Fitting a minibinder to the strand edge of endoribonuclease YbeY

An exposed beta strand offers backbone hydrogen bonds, but a partner has to supply them while also fitting the greasy and charged side chains on either side. That was the problem on endoribonuclease YbeY from a Candidatus Fermentithermobacillaceae bacterium. The 72-residue starting binder laid a strand along the target's edge, set a helix against hydrophobic side chains, and extended its tail toward a cluster of histidines. All structures here were modeled, so every effect on binding is a prediction and not a measurement.

Target sequence: MSDLAVELVCMCLEREGRGDRRWEVSVLFTSDAFIAELNREYRGIDGPTDVLSFALSEGEDSGFNEIEGMPDVLGDIVISLDTARAQARSAGKTLEEEIGLLLTHGTLHLLGYDHDTPPKEAAMWGRQDEILSAHFSGKRT

Starting binder: VIRFRELPGFTASAVNFRYDPDAPDAPRYGAPDQEIPPLDEVDDEAERREVARRAEAYLASLRRRLRRKARN

Structure prediction before any mutation:
């Protein structure tokens, strides 16, 4: 799980032209119960979800100077393993493939992608497909 | 407000790492991974207090980071 998280987040950073900086990233794998509490608290939506992304780089730390050479904080990705297992089973995918999808989706959100309009949705889904294909084609037998 | 003791069976597996383009084998871990077991699986009382303290500290830190709008 941790190797997959590192590999996919790094691939996203590099393919999105953000690999020339140092970053700190946090990925949390948790339960439906915990992510549902976050979903309600931060989005106002009852119930669990598969992934939540929390970008730190937007807005709140303007005016803070990191020490030169210190990494910037990209943000947090929170994934429910319960939902991921159910979705993988339903789609006929391995858990690794489903977690990979959620990691990629969450990372692209941290990098500023969104899907609140059809053009943005098409762009984000296209990048997700490119990144996932690159990663998993190297892992197929 | 979420408190660790109000979520029996809460568990977390955190992967905290640092991406560094100048490292020979980038990326590198910047901080160790964390594993927080459910409190109801820890029988020793002193150990349960320590786990609860770590969980509360982690949740407090998480809330400070998660003050932004979440995206799905």
């Amino acid at each position: 799980m941790s190797d997959l998280a590192v590999e996919l987040v790094c691939m996203c950073l590099e393919r999105e032209g953000r690999g020339d900086r140092r970053w700190e990233v946090s990925v949390l794998f948790t339960s439906d119960a915990f992510i549902a509490e976050l979903n309600r608290e931060y989005r106002g939506i009852d119930g669990p979800t598969d992934v939540l992304s929390f970008a730190l780089s937007e807005g709140e730390d303007s005016g803070f100077n990191e020490i030169e050479g210190m990494p910037d904080v990209l943000g947090d990705i929170v994934i429910s393993l319960d939902t991921a297992r159910a979705q993988a089973r339903s789609a006929g995918k391995t858990l690794e493939e489903e977690i990979g999808l959620l990691l990629t989706h969450g990372t692209l959100h941290l990098l500023g992608y969104d899907h609140d309009t059809p053009p943005k949705e098409a762009a984000m889904w296209g990048r997700q497909d490119e990144i996932l294909s690159a990663h998993f084609s190297g892992k197929r037998t | 407000v979420i408190r660790f003791r109000e979520l029996p069976g809460f568990t977390a597996s955190a992967v905290n790492f640092r991406y560094d383009p100048d490292a020979p084998d980038a990326p590198r871990y910047g901080a160790p991974d964390q594993e927080i077991p459910p409190l109801d699986e820890v029988d020793d009382e002193a150990e349960r207090r320590e786990v609860a303290r770590r969980a509360e500290a982690y949740l407090a830190s998480l809330r400070r980071r998660l003050r932004r709008k979440a995206r799905n």

Each round was compared with the parent sequence, the best design up to that point. Target residues are always labeled as such, and all others belong to the binder.

Round 1 tried V15->F + R18->Y + L59->R + R68->N. V15 paired with target V27, R18 and R68 formed salt bridges with target E24 and E60, and L59 lay against target F34. The predicted effect was negative. No reliable pose emerged, so the cause was unclear, though losing salt bridges and putting charge beside an aromatic ring were both plausible costs.

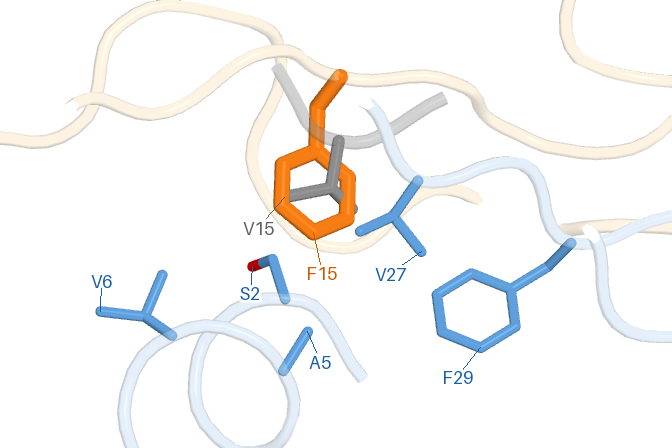
V15->F near target S2, V6, V27 and F29, with the old side chain in gray, the new one in orange and target residues in blue. Here and below, any dashes link polar atoms that lie close in one sampled model; the discussion ignores those that don't recur across predictions.

Round 2 made the single replacement Y19->I. This strand tyrosine touched target C10, L13 and W23 and hydrogen-bonded to target E14 and G19. The prediction was about level, and the parent sequence stayed. Isoleucine lost the bonds to target E14 and G19 but kept contact with target C10 and backbone pairing with target W23, suggesting that the hydroxyl was dispensable.

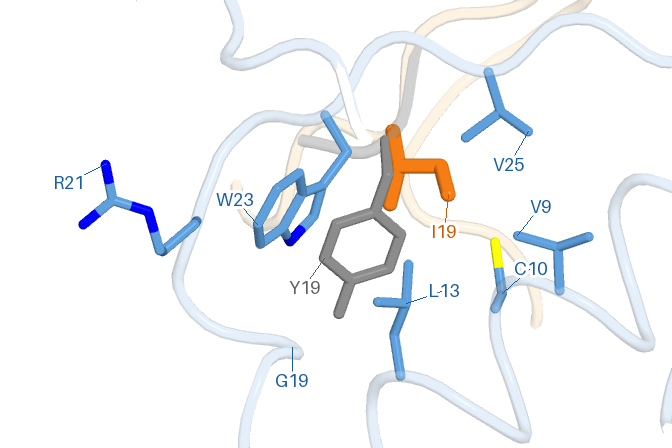
Y19->I among target C10, L13, G19 and W23.

In round 3, D33->R changed a second-strand residue with no lasting target contact. It came out ahead in the prediction and became the parent sequence. The arginine formed a salt bridge with target D3 and leaned on target V6. Exchanging a negative charge for a long, positive side chain probably suited this acidic spot, even though E35 now also sat near target D3.

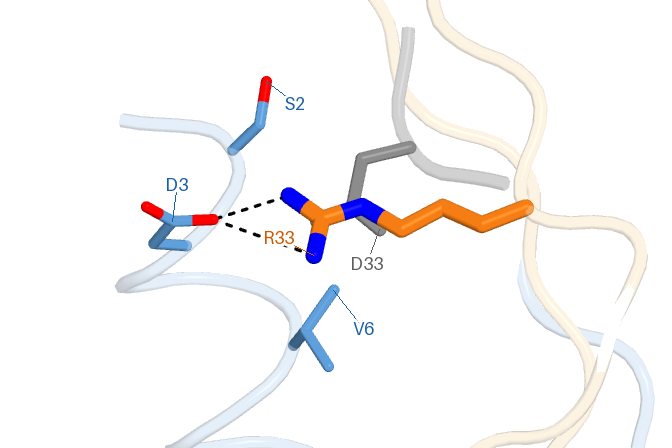
D33->R beside target S2, D3 and V6, with the old binder laid onto the new pose.

Round 4 tested S13->D, at a residue whose backbone paired with target F29. The predicted effect was strongly negative, and the model could not place the binder with confidence. Aspartate is a poor strand former and is costly to shield from water, either of which could have disturbed pairing beside a hydrophobic residue.

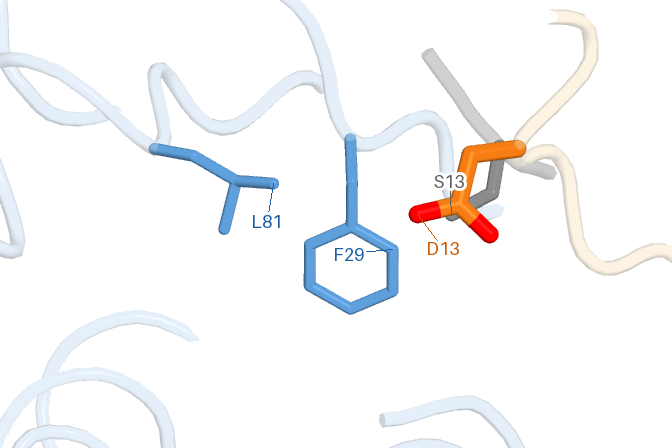
S13->D next to target F29 and L81.

Round 5 combined F17->L + R33->K + R63->P + L66->A. F17 rested on target V6, V9 and V25, R33 bridged to target D3, R63 grazed target Y42, and L66 contacted target L38, Y42 and F54. The design fell far behind in the prediction, with no dependable pose. Shrinking hydrophobic anchors and putting proline in a helix might each have contributed.

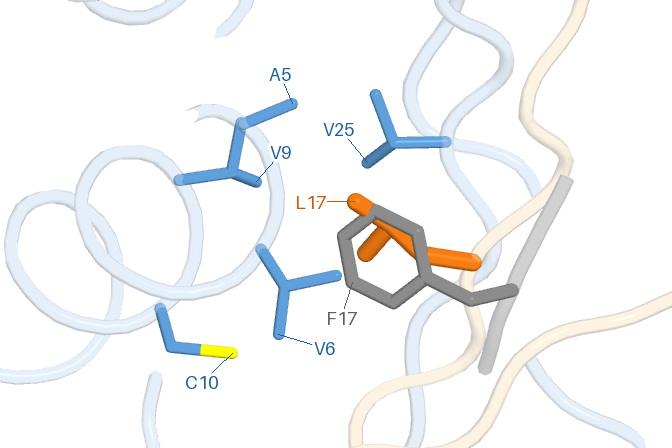
F17->L facing target V6, V9, C10 and V25.

R18->N + E35->P + L59->Y followed in round 6. R18 lay along target E24 and P71, E35 was near the like-charged target D3, and L59 touched target F34. The predicted effect was negative, and the pose was uncertain. Proline would remove the charge clash but also a backbone NH from its strand, a possible cost that could not be separated from the other replacements.

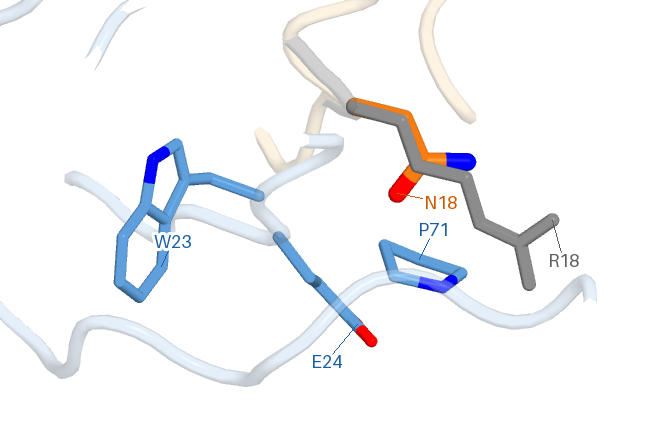
R18->N near target W23, E24 and P71.

Round 7 introduced P21->Y + Y58->L + L59->Y + L66->T. P21 nestled against target D20, R21 and R22, and Y58 hydrogen-bonded to target S26 and covered target L28. L59 met target F34, while L66 met target L38, Y42 and F54. This set came out far behind in the prediction. Without a trustworthy pose, disrupted packing along the helix was only one candidate explanation.

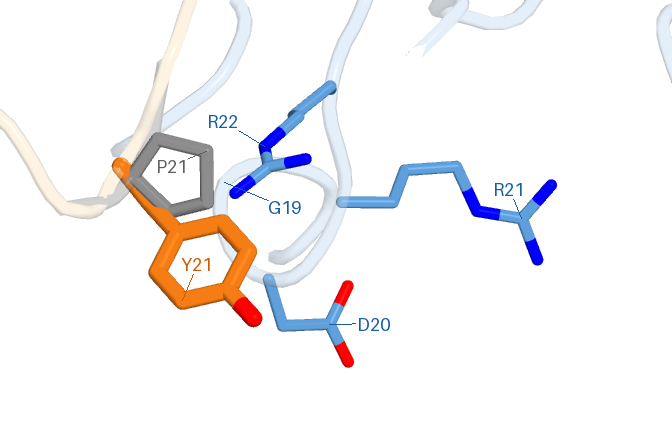
P21->Y beside the loop of target G19, D20, R21 and R22.

Round 8 brought F10->A + S13->Q + G30->A + R63->Y. F10 brushed target T30 and S31, S13 paired with target F29, G30 had no persistent contact, and R63 just reached target Y42. The predicted effect was positive, and all four were carried forward. Q13 kept the backbone pairing and added side-chain contact with target M1 and F29, Y63 settled against target F34 and L38, and neither alanine engaged the target. A neutral, strand-compatible glutamine and an aromatic ring on a greasy patch both made chemical sense, but neither was tested alone.

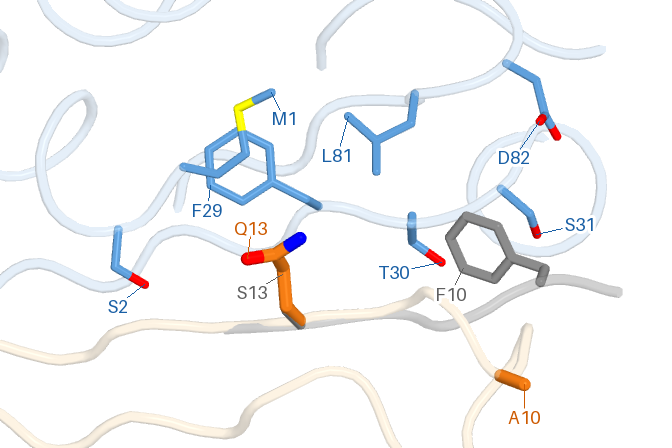
S13->Q and F10->A near target M1, F29, T30 and S31.

In round 9 the replacements were F17->Y + R33->H + Y58->F + R68->A. F17 sat on target V6, V9 and V25, R33 bridged to target D3, Y58 bonded to target S26, and R68 only skimmed the loop around target A55. The prediction put the variant far behind and gave no credible pose. A hydroxyl forced among valines, or the loss of the salt bridge or hydrogen bond, could have been responsible.

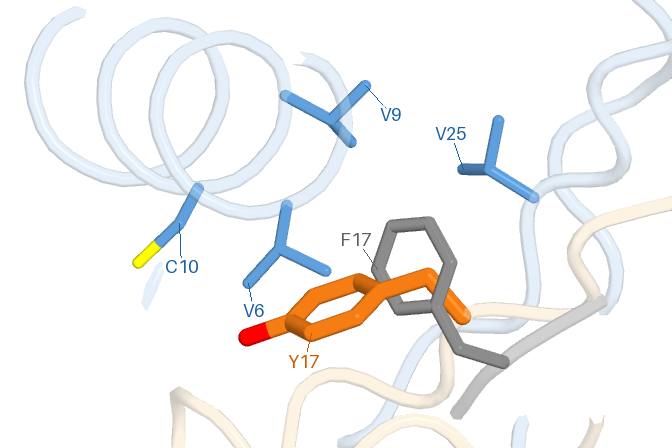
F17->Y against target V6, V9, C10 and V25.

Round 10 examined V1->R + D20->Y + P21->Q + R68->I. D20 formed a salt bridge with target R22, P21 fitted against the same target loop, and V1 and R68 made only glancing contacts. The predicted effect was large and negative. The pose shifted: Y20 lay on target R22, Q21 hardly reached the loop, R1 and I68 held no contact, and P27 left target V6, E7 and C10. Losing the rigid proline may have loosened this end of the interface.

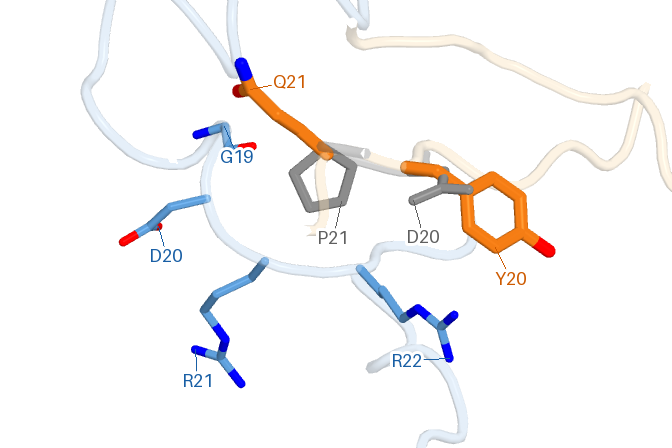
P21->Q and D20->Y alongside target G19, D20, R21 and R22.

Round 11 tried I2->G + Y19->R + D20->E + R65->M. I2 had no steady partner, Y19 covered target C10, L13 and W23, and D20 and R65 bridged to target R22 and D76. The result was far behind in the prediction, with no well-defined pose. Position 19 had accepted isoleucine, so charge on that hydrophobic patch was a suspect, as was the lost bridge to target D76.

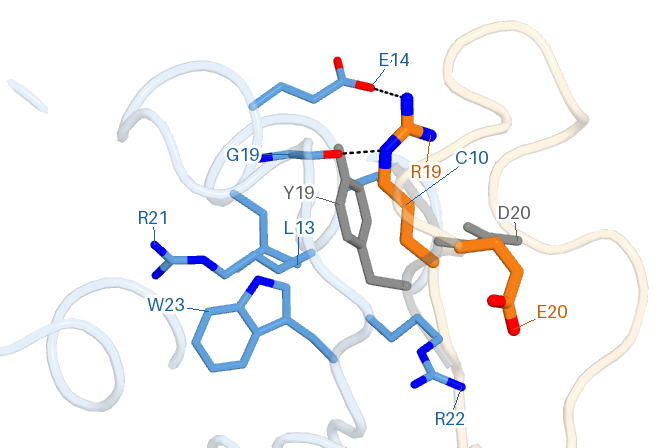
Y19->R and D20->E near target C10, L13, E14, R22 and W23.

Round 12 applied V1->Q + A12->I + D25->S + P32->S. V1 grazed target E41, A12 grazed target F29 and T30, and the other two had no stable contacts. This design came out ahead in the prediction and became the parent sequence. I12 now rested on target L28, L7 met target A33 and F34, and T11 bonded through its backbone to target T30, although Q13 lost its side-chain packing. Q1 remained peripheral and the serines made no contact. A branched, strand-favoring residue on a leucine plausibly helped, though its share was not isolated.

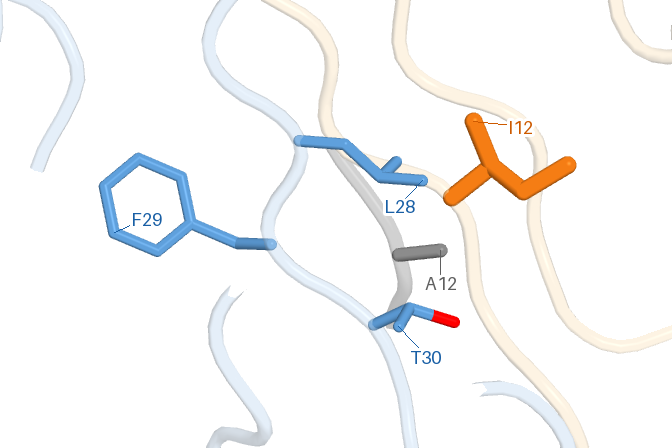
A12->I beside target L28, F29 and T30.

L7->I + V15->L + R18->L + A70->K made up round 13. L7 touched target A33 and F34, V15 touched target S2, R18 lay on target E24 and P71, and A70 sat against target R43 and F54. The predicted effect was negative. I7 and L18 kept their predecessors' contacts and L15 added target V6, but K70 disengaged and R71 lost its backbone pairing with target S53. Lysine near target R43 may have dislodged the tail, outweighing the extra packing.

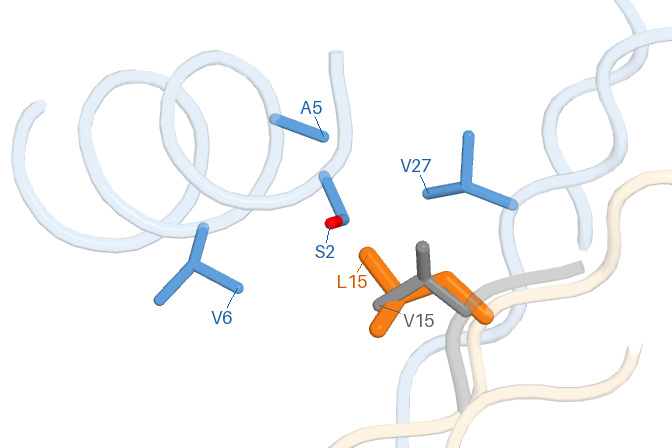
V15->L among target S2, A5, V6 and V27.

Round 14 tested Q1->N + I12->F + A70->D + N72->I. Q1 brushed target E41, I12 covered target L28, and A70 met target R43 and F54. N72 hydrogen-bonded to target T49, D50 and V51 and, through its backbone, to target H109 and H115. The variant came out behind in the prediction. F12 still covered target L28 and N1 was free, but D70 only grazed target Y42, and I72 had drifted toward target E60 and D61. Isoleucine cannot reproduce an amide's hydrogen bonds, which probably helped unseat the tail.

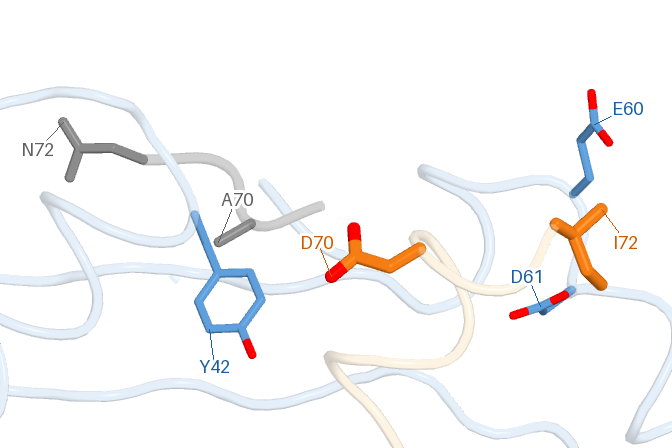
N72->I and A70->D with target Y42, E60 and D61, the old binder laid onto the new pose.

In round 15, R71->K altered a tail residue that paired with target S53, lay on target H109, and bridged to target E58 and D114. The predicted effect was neutral, leaving the parent sequence in place. Lysine kept everything except the bridge to target E58, so either long cation appeared to serve.

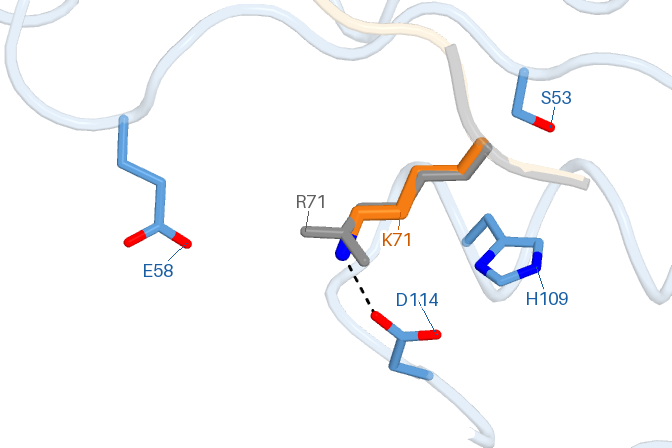
R71->K near target S53, E58, H109 and D114.

Round 16 combined A14->F + F17->D + Y19->H. A14 lightly touched target V27, F17 occupied the patch of target V6, V9 and V25, and Y19 covered target C10, L13 and W23. The predicted effect was strongly negative. The strand slipped so that F14 took over the former contacts of F17, while D17 bridged to target R22 and H19 lost touch. The valine patch seemed to draw in the available phenylalanine at the expense of the original alignment.

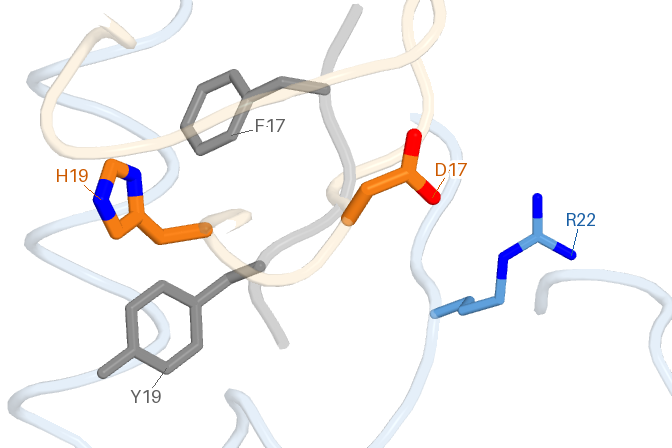
Y19->H and F17->D with target R22, the old binder laid onto the new pose.

Round 17 introduced L7->V + A26->G + A55->G. L7 lay against target A33 and F34, and neither alanine had a regular target contact. The predicted effect was positive, and the set was kept. V7 retained only target A33, while the backbone of G9 bonded to target S31 and R68 bonded to the backbone of target A55. The smaller side chain may have let its loop settle, but the glycines stayed off the target and the contacts did not clearly explain the gain.

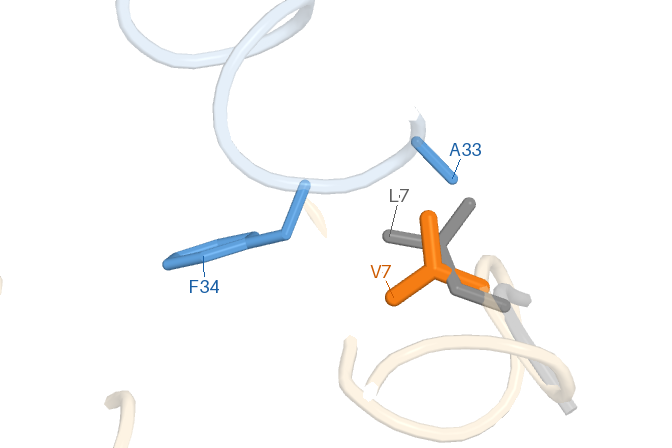
L7->V next to target A33 and F34.

Round 18 made the replacement D20->Q, where the aspartate leaned on target R22. It finished about even in the prediction and was not adopted. Glutamine only brushed that arginine, and R68 lost a salt bridge to target D76. A negative charge at position 20 appeared to matter little.

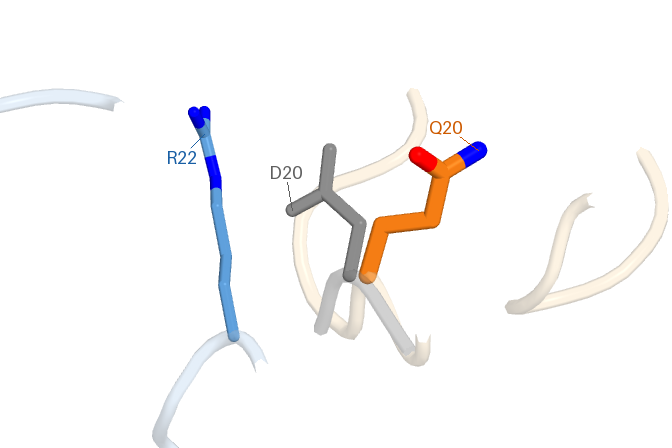
D20->Q beside target R22.

The best design was the one from round 17, which retained the replacements of rounds 3, 8 and 12. It came out far ahead of the start in the prediction, with a confidently modeled interface.

Final binder: QIRFREVPGATIQAVNFRYDPDAPSGPRYAASRQEIPPLDEVDDEAERREVARRGEAYLASLYRRLRRKARN

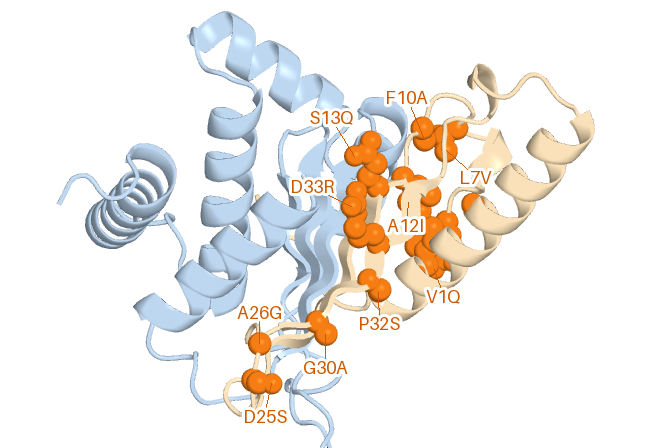
The whole final complex, with the target in pale blue, the binder in pale orange and side chains that differ from the start as orange spheres.

For this target, the predictions favored a strand paired through positions 13, 15, 17 and 19 with target F29, V27, V25 and W23. Its preferred side chains were hydrophobic at 12, neutral at 13, phenylalanine at 17 over the target's valines, and tyrosine or isoleucine at 19. Arginine at 33, near target D3, was the only improvement shown by a single replacement, although its salt bridge was not evident in the final model. Y58, L59, L62, Y63 and L66 supplied aromatic and aliphatic cover for target L28, F34, L38, Y42 and F54, with R65 bridging to target D76. In the tail, the favored pattern was alanine at 70, arginine or lysine at 71 near target D114, and asparagine at 72 for its hydrogen bonds.

The predictions most clearly disfavored aspartate at 13. Replacing F17, P21, L59, L66 or N72, adding charge at 19 or 70, and inserting proline into a helix or strand also accompanied predicted losses, but only in combinations, so those cautions were less certain.